# A nanobody against a RelE/ParE family toxin

A tyrosine on a helix near the C-terminus marked the binding site on the target, a type II toxin-antitoxin system RelE/ParE family toxin from Treponema sp. The 117-residue starting nanobody placed CDR2 against this tyrosine and the adjacent strands, while CDR1 and CDR3 faced charged loops. All structures and binding effects were model predictions, and experiments might show otherwise.

Target sequence: MPNTIHYSPEALADMDDTYDYIRFELQNPIAAKNTIDGIRNAIQDLKTLDNIGVKVFLPNGLETAYRFIHFKKYLIFYRQIEHDVFIDRIMHESRDYIRILFGDVIK

Starting nanobody: QVQLQESGGGLVQAGGSLRLSCAASGSLLDFSRLGWYRQAPGKQRELVAVIVGLLLGYADSVKGRFTISRDNAKNTVYLQMDSLRPEDTAVYYCNASDPNYDDIEYWGQGTQVTVSS

In silico complex, binder last:
Amino acid sequence: MPNTIHYSPEALADMDDTYDYIRFELQNPIAAKNTIDGIRNAIQDLKTLDNIGVKVFLPNGLETAYRFIHFKKYLIFYRQIEHDVFIDRIMHESRDYIRILFGDVIK
Amino acid sequence: QVQLQESGGGLVQAGGSLRLSCAASGSLLDFSRLGWYRQAPGKQRELVAVIVGLLLGYADSVKGRFTISRDNAKNTVYLQMDSLRPEDTAVYYCNASDPNYDDIEYWGQGTQVTVSS
Repeated sequence: MPNTIHYSPEALADMDDTYDYIRFELQNPIAAKNTIDGIRNAIQDLKTLDNIGVKVFLPNGLETAYRFIHFKKYLIFYRQIEHDVFIDRIMHESRDYIRILFGDVIK
Repeated sequence: QVQLQESGGGLVQAGGSLRLSCAASGSLLDFSRLGWYRQAPGKQRELVAVIVGLLLGYADSVKGRFTISRDNAKNTVYLQMDSLRPEDTAVYYCNASDPNYDDIEYWGQGTQVTVSS
């Protein structure tokens, strides 16, 4: 039974930002297309493969609701609830993904 | 150029423990993603445990039993494997992403882990 993939608006924007950076800042249209295609293909694997991502833990050992898979250096953070896969964010592994994913600061 | 070399594999009885080590010829401080993969005969290589910056990731099949860690002073990544099961039998590979190039990863040659029932 295949899973249903749901992209968040933030993940769609992340993909656009990734494409634009590689295409225009790095001036590499071939790599931009290949990177986005690779990310999409990795996400499509989640339709039929339930256990390919790792469960994410904080440095203190606390388990989170997130999982990720990767394509090259791009982390694809998602949550899975039964047969629904929610793609939350797509970020280069050098970015501040902890702040982006867990960035609620209570003051 | 970074070279990775695994050690610590071997034959162990079910319920036992092993600690795998992955020594790097260069500084591991530069790498944002360090991981352990495994491949059993006839299966695809699978990610077992990973360090990405401050986050840890574990496959469901090993969480609670395996622990990934790093010692930057020794340029070494570890995989502590407890409560081993026959299904953990595989060649275990250390992996690191290149800090400068998105398409470049470094792989060790692998170390065999065999868990007898």

Numbering ran sequentially along each chain, without an antibody scheme. Each candidate was made from the baseline, the best design up to that point, and compared with it. All edits were to the binder.

## The CDR2 backbone and the loops facing target E93

The first candidate carried L56→F in CDR2, and predicted binding rose. Position 56 kept its backbone hydrogen bond with target F57, and the new ring also packed against target P59. Aromatic rings stack well on proline, which plausibly explained the gain. F56 entered the baseline.

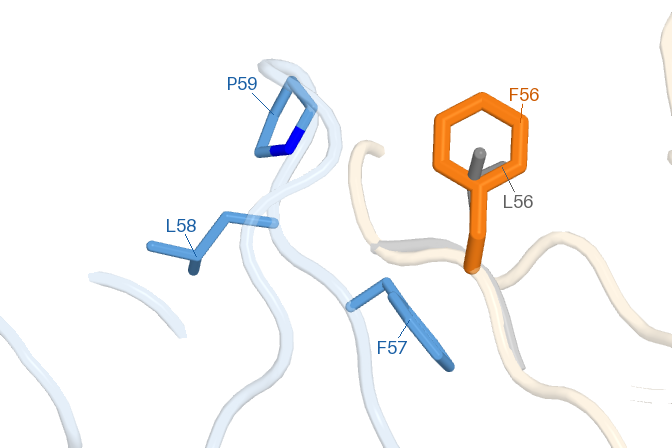
L56→F beside target F57, L58 and P59, with the old side chain gray, the new one orange and target residues blue. Each close-up shows one of several predicted models, with close polar atoms joined by dashes; some don't hold up in repeat predictions, and the text doesn't count them.

With D102→F in CDR3, the binder was predicted to grip more loosely. The aspartate had lain against target K73 and H92, hydrogen-bonding to the histidine, whereas phenylalanine reached target I22 and Y74. Nonpolar contact apparently did not replace the polar pairing, and D102 stayed.

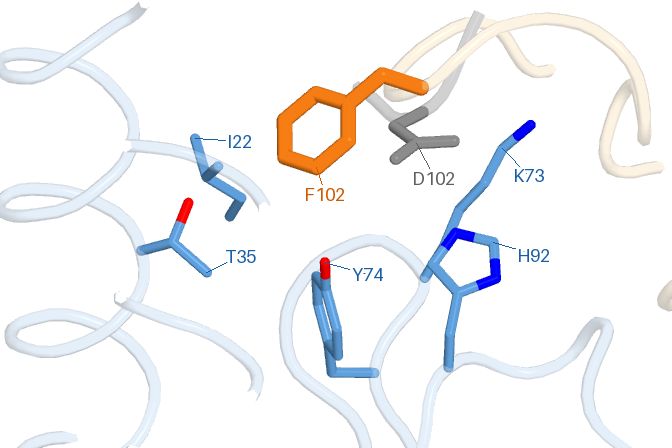
D102→F with target I22, K73, Y74 and H92.

For R33→L in CDR1, L54→N in CDR2 and D98→P in CDR3 together, the computed verdict was neutral. L33 gave up the arginine's salt bridge with target E93 and its contacts with target H70 and K72. N54 still touched target I98, and P98 kept the backbone bond to target K73. New CDR3 contacts with target Y21, H92 and S94 may have offset the losses. The set was not adopted.

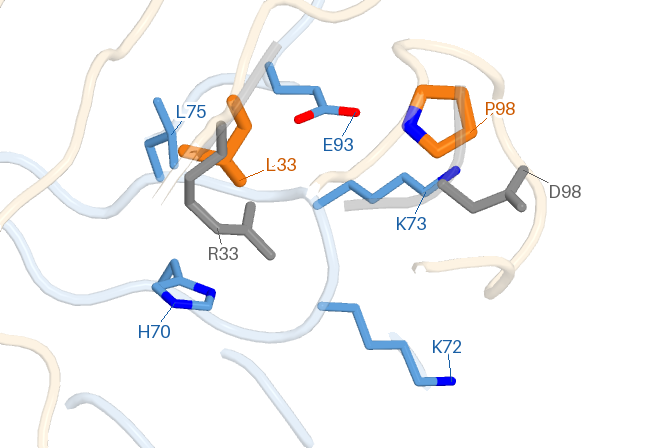
R33→L and D98→P with target H70, K72, K73 and E93.

Applied to the baseline, L55→S in CDR2 strongly disfavored predicted binding, and the complex could not be modelled reliably. The leucine had sat among target V56, L58, F77, Y97, I98 and F102. A small polar serine would presumably leave this hydrophobic pocket unfilled, and L55 was retained.

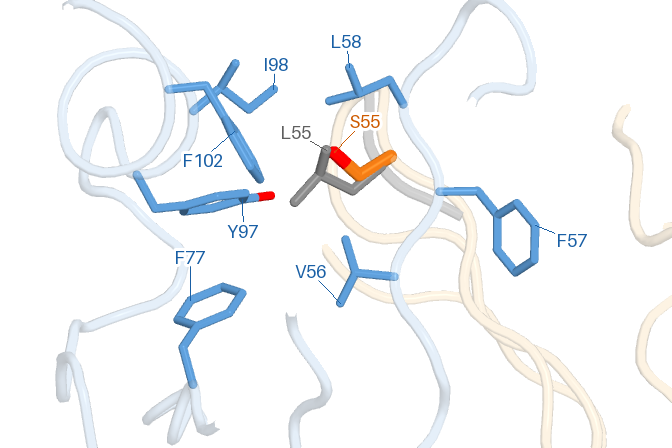
L55→S, laid onto the earlier design's pose, among target V56, L58, F77, Y97, I98 and F102.

The candidate combining R33→N, A59→V in CDR2 and D102→M was expected to bind far more weakly. N33 kept only a hydrogen bond to target E93, and V59, like the alanine, merely grazed target V54. M102 traded target K73 and H92 for Y74, much as phenylalanine had. No single edit could be blamed, and all were discarded.

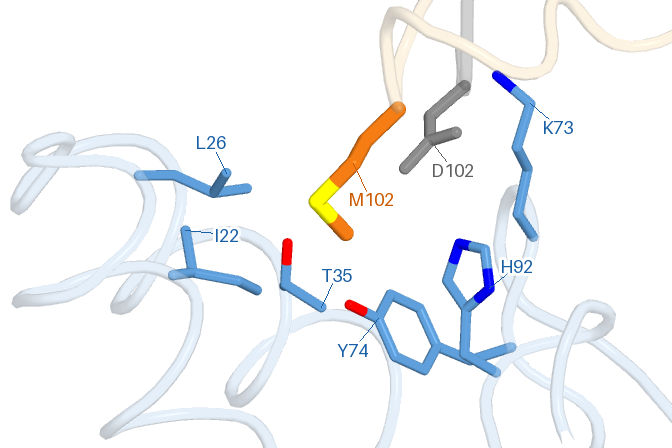
D102→M with target K73, Y74 and H92.

Introducing S97→G into CDR3 decreased predicted affinity. The serine had only brushed target K73 and E93, glycine made no lasting contact, and binder R33 no longer packed against E93. These small changes explained little, although glycine may have loosened the loop. S97 remained.

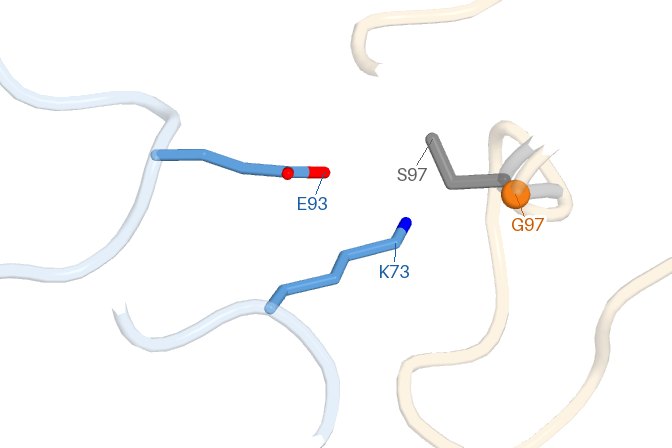
S97→G near target K73 and E93.

## CDR3 along target K73 and H92

R33→L and D98→P were next tried with N100→G in CDR3, and modelled binding rose. L33 lay loosely near target F68, H70 and L75, while P98 kept the backbone bond to target K73. The asparagine had scarcely reached K73, but the G100 backbone hydrogen-bonded to target H92 and E93. Binder Y101 gained packing against target Y21 and H92, and D102 exchanged its earlier contacts for a salt bridge with K73.

The loop seemed better seated. Because the earlier, neutral combination had also contained L54→N, the gain could not be assigned to glycine alone. All three edits were carried forward.

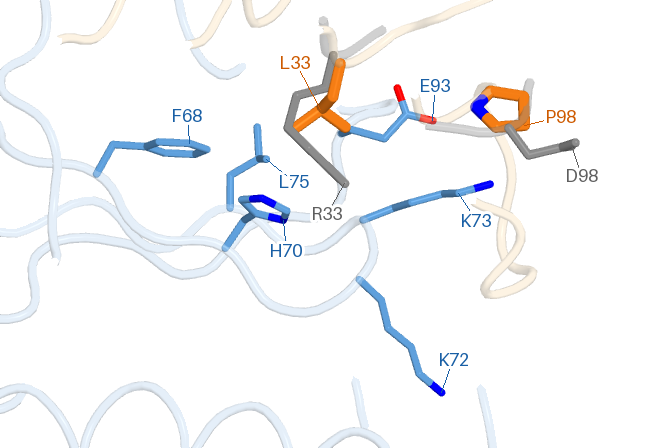
R33→L and D98→P with target F68, H70, K73, L75 and E93.

Once G100→P was made, the predicted grip loosened. The backbone at position 100 bonded to target K73 instead of H92 and E93. Binder Y101 lost target Y21, and D102 lost its salt bridge. Proline's constrained backbone may have displaced these neighbors, and the edit was dropped.

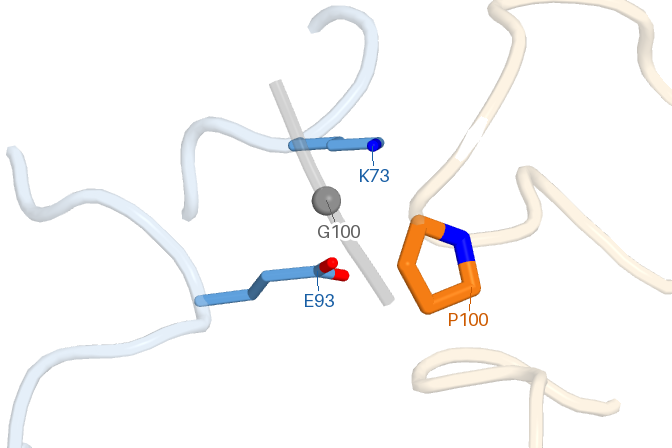
G100→P near target K73 and E93.

The computed verdict on G100→Q was neutral. Glutamine made the same backbone switch to target K73, but the Y101 packing and D102 salt bridge survived. Binder S32, L33 and S97 gained contact with target E93, while CDR2 lost some with target F77 and Y97. Glycine thus appeared dispensable, though it stayed in the baseline.

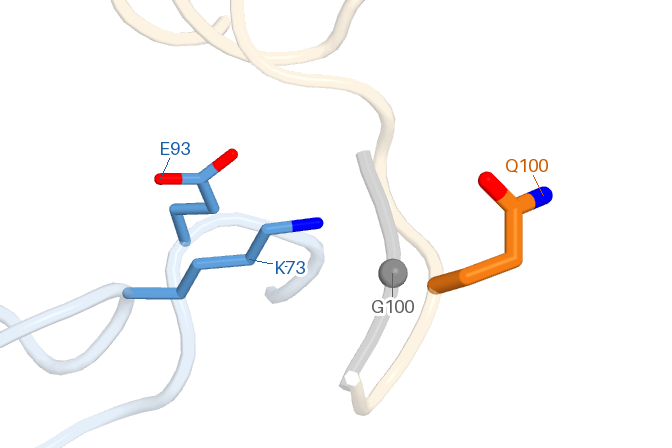
G100→Q near target K73 and E93.

## The pocket at target Y97 and its surroundings

The L55→M candidate was expected to bind more weakly. Methionine kept target V56, F77, Y97 and I98 and added F68, but missed L58 and F102. Binder V52 and L54 also lost packing. Taken with the serine result, this suggested that the pocket favored leucine's branched shape as well as its hydrophobicity. L55 stayed.

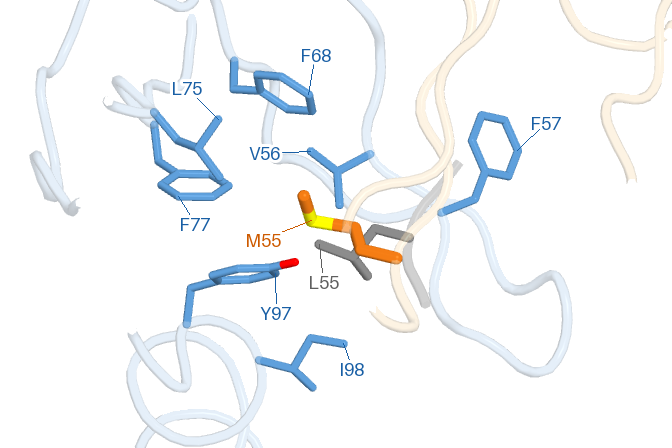
L55→M among target V56, F68, F77, Y97 and I98.

Introducing L33→V with the CDR3 edits Y101→L and I104→E greatly decreased predicted affinity. Positions 33 and 104 made only slight contact before and after. The tyrosine had packed against target Y21, L26 and H92 and hydrogen-bonded to S94, whereas leucine retained only H92. That loss was a plausible cause, though it was not isolated, and the set was rejected.

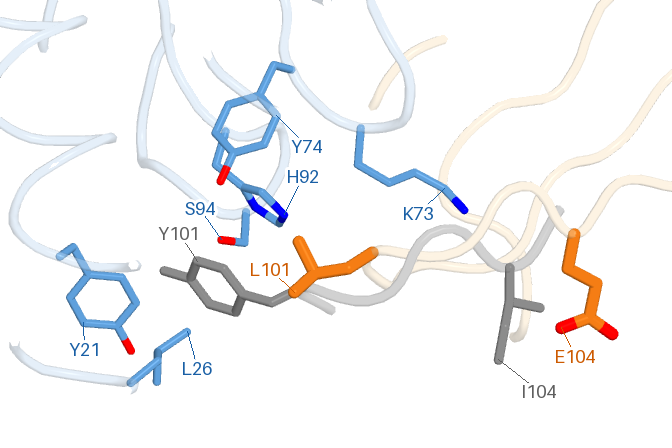
Y101→L and I104→E with target Y21, L26, K73, H92 and S94.

When S32→T was tried in CDR1, predicted binding rose. Serine had made only glancing contact with target E93, but threonine both hydrogen-bonded to it and packed against it. Binder L33 also settled onto target L75. The added methyl group probably supplied surface and steadied the hydroxyl. T32 joined the baseline.

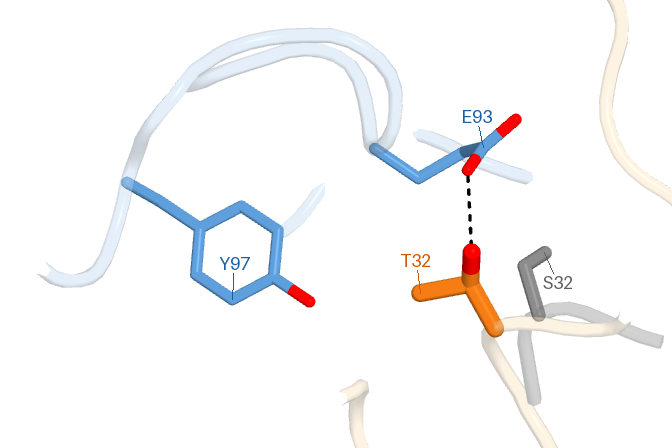
S32→T beside target E93 and Y97.

With L54→I and G57→S in CDR2, plus Y101→H, the binder was predicted to grip far more loosely. I54 added target P59 to its contact with I98, and S57 packed against target V54 and F68 where glycine had hardly reached the target. H101 kept the tyrosine's packing partners but hydrogen-bonded to target Y74 instead of S94. These contacts did not explain so large a loss or single out an edit, and none was kept.

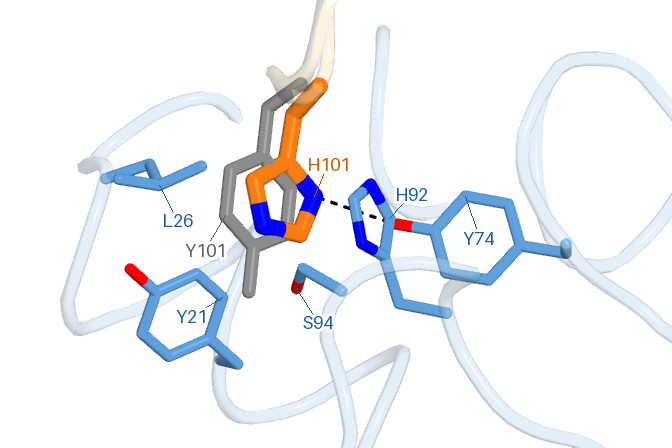
Y101→H with target Y21, L26, Y74, H92 and S94.

For V52→P in CDR2, the computed verdict was a large loss. Valine had packed against target F68, L75 and Y97. Proline packed only against F68, although it gained a backbone bond to Y97. It likely covered this hydrophobic patch less well and may have strained the loop leading to binder L55. V52 was retained.

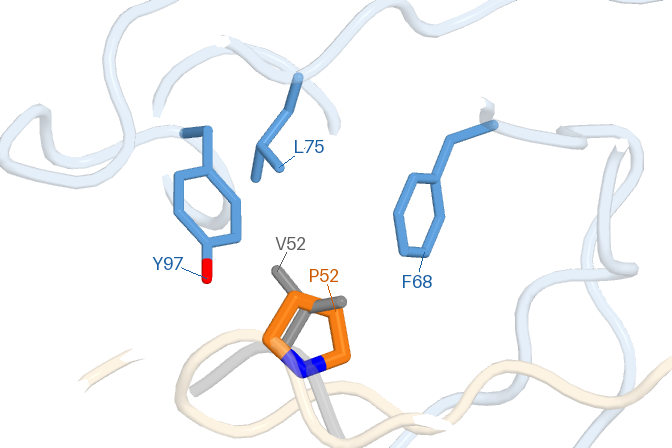
V52→P against target F68, L75 and Y97.

## The target lysines K72 and K73

Applied to the baseline, D102→P strongly disfavored modelled binding. The salt bridge with target K73 gave way to a faint contact, and binder G100, Y101 and I104 each lost an interaction. Every replacement tried here had removed the carboxylate, and proline probably distorted the loop as well. D102 stayed.

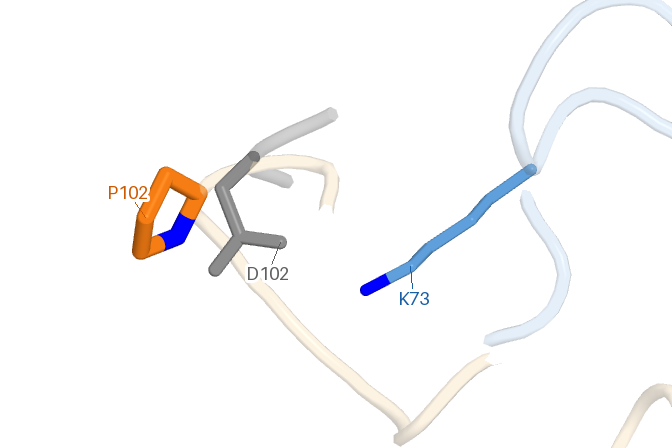
D102→P beside target K73.

The D103→W candidate, also in CDR3, was expected to bind more weakly. Tryptophan spread over target H70, K72 and K73 but forfeited the aspartate's salt bridge with K72. The D102 salt bridge and the hydrogen bond from binder Y37 to target H70 also disappeared. Bulk seemed a poor substitute for charge here, and the edit was not kept.

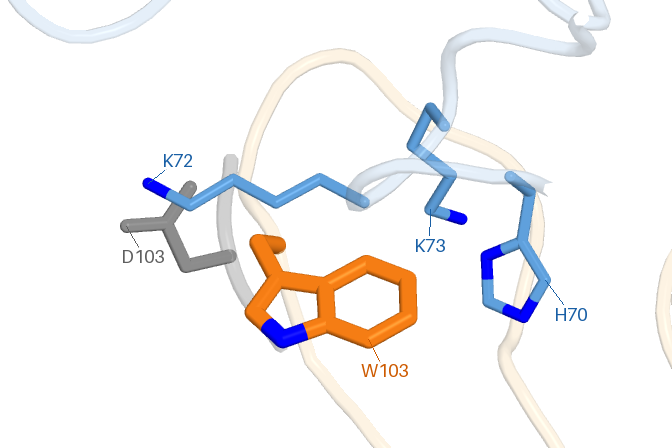
D103→W with target H70, K72 and K73.

## The assembled interface

The best design overall carried S32→T, R33→L, L56→F, D98→P and N100→G. It was predicted to bind far better than the starting nanobody, and its interface was modelled with confidence.

Final nanobody: QVQLQESGGGLVQAGGSLRLSCAASGSLLDFTLLGWYRQAPGKQRELVAVIVGLLFGYADSVKGRFTISRDNAKNTVYLQMDSLRPEDTAVYYCNASPPGYDDIEYWGQGTQVTVSS

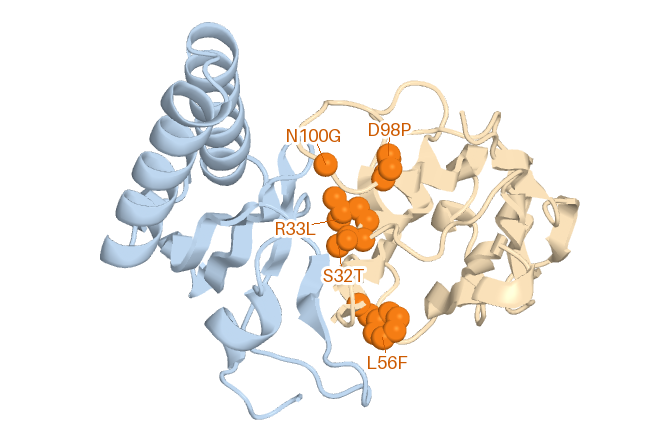
The whole final complex, with the target pale blue, the binder pale orange and side chains that differ from the start as orange spheres.

The predictions favored a hydrophobic CDR2, with binder L55 filling the pocket beside target Y97, V52 covering target F68 and L75, and an aromatic ring at position 56 against target P59. Framework contacts from binder Y37, L47, D60 and K63 supported the interface but were never varied.

On the polar side, the predictions favored threonine at binder position 32 against target E93, and aspartates at 102 and 103 facing target K73 and K72. Binder Y101 made broad contact around target Y21 and H92, although it was only replaced in combination with other edits. L33 and P98 were likewise supported only as part of a set, and position 100 accepted glycine or glutamine.

The predictions disfavored serine or methionine at binder position 55, glycine at 97, proline at 52, 100 or 102, and exchanging either lysine-facing aspartate for a bulky nonpolar side chain.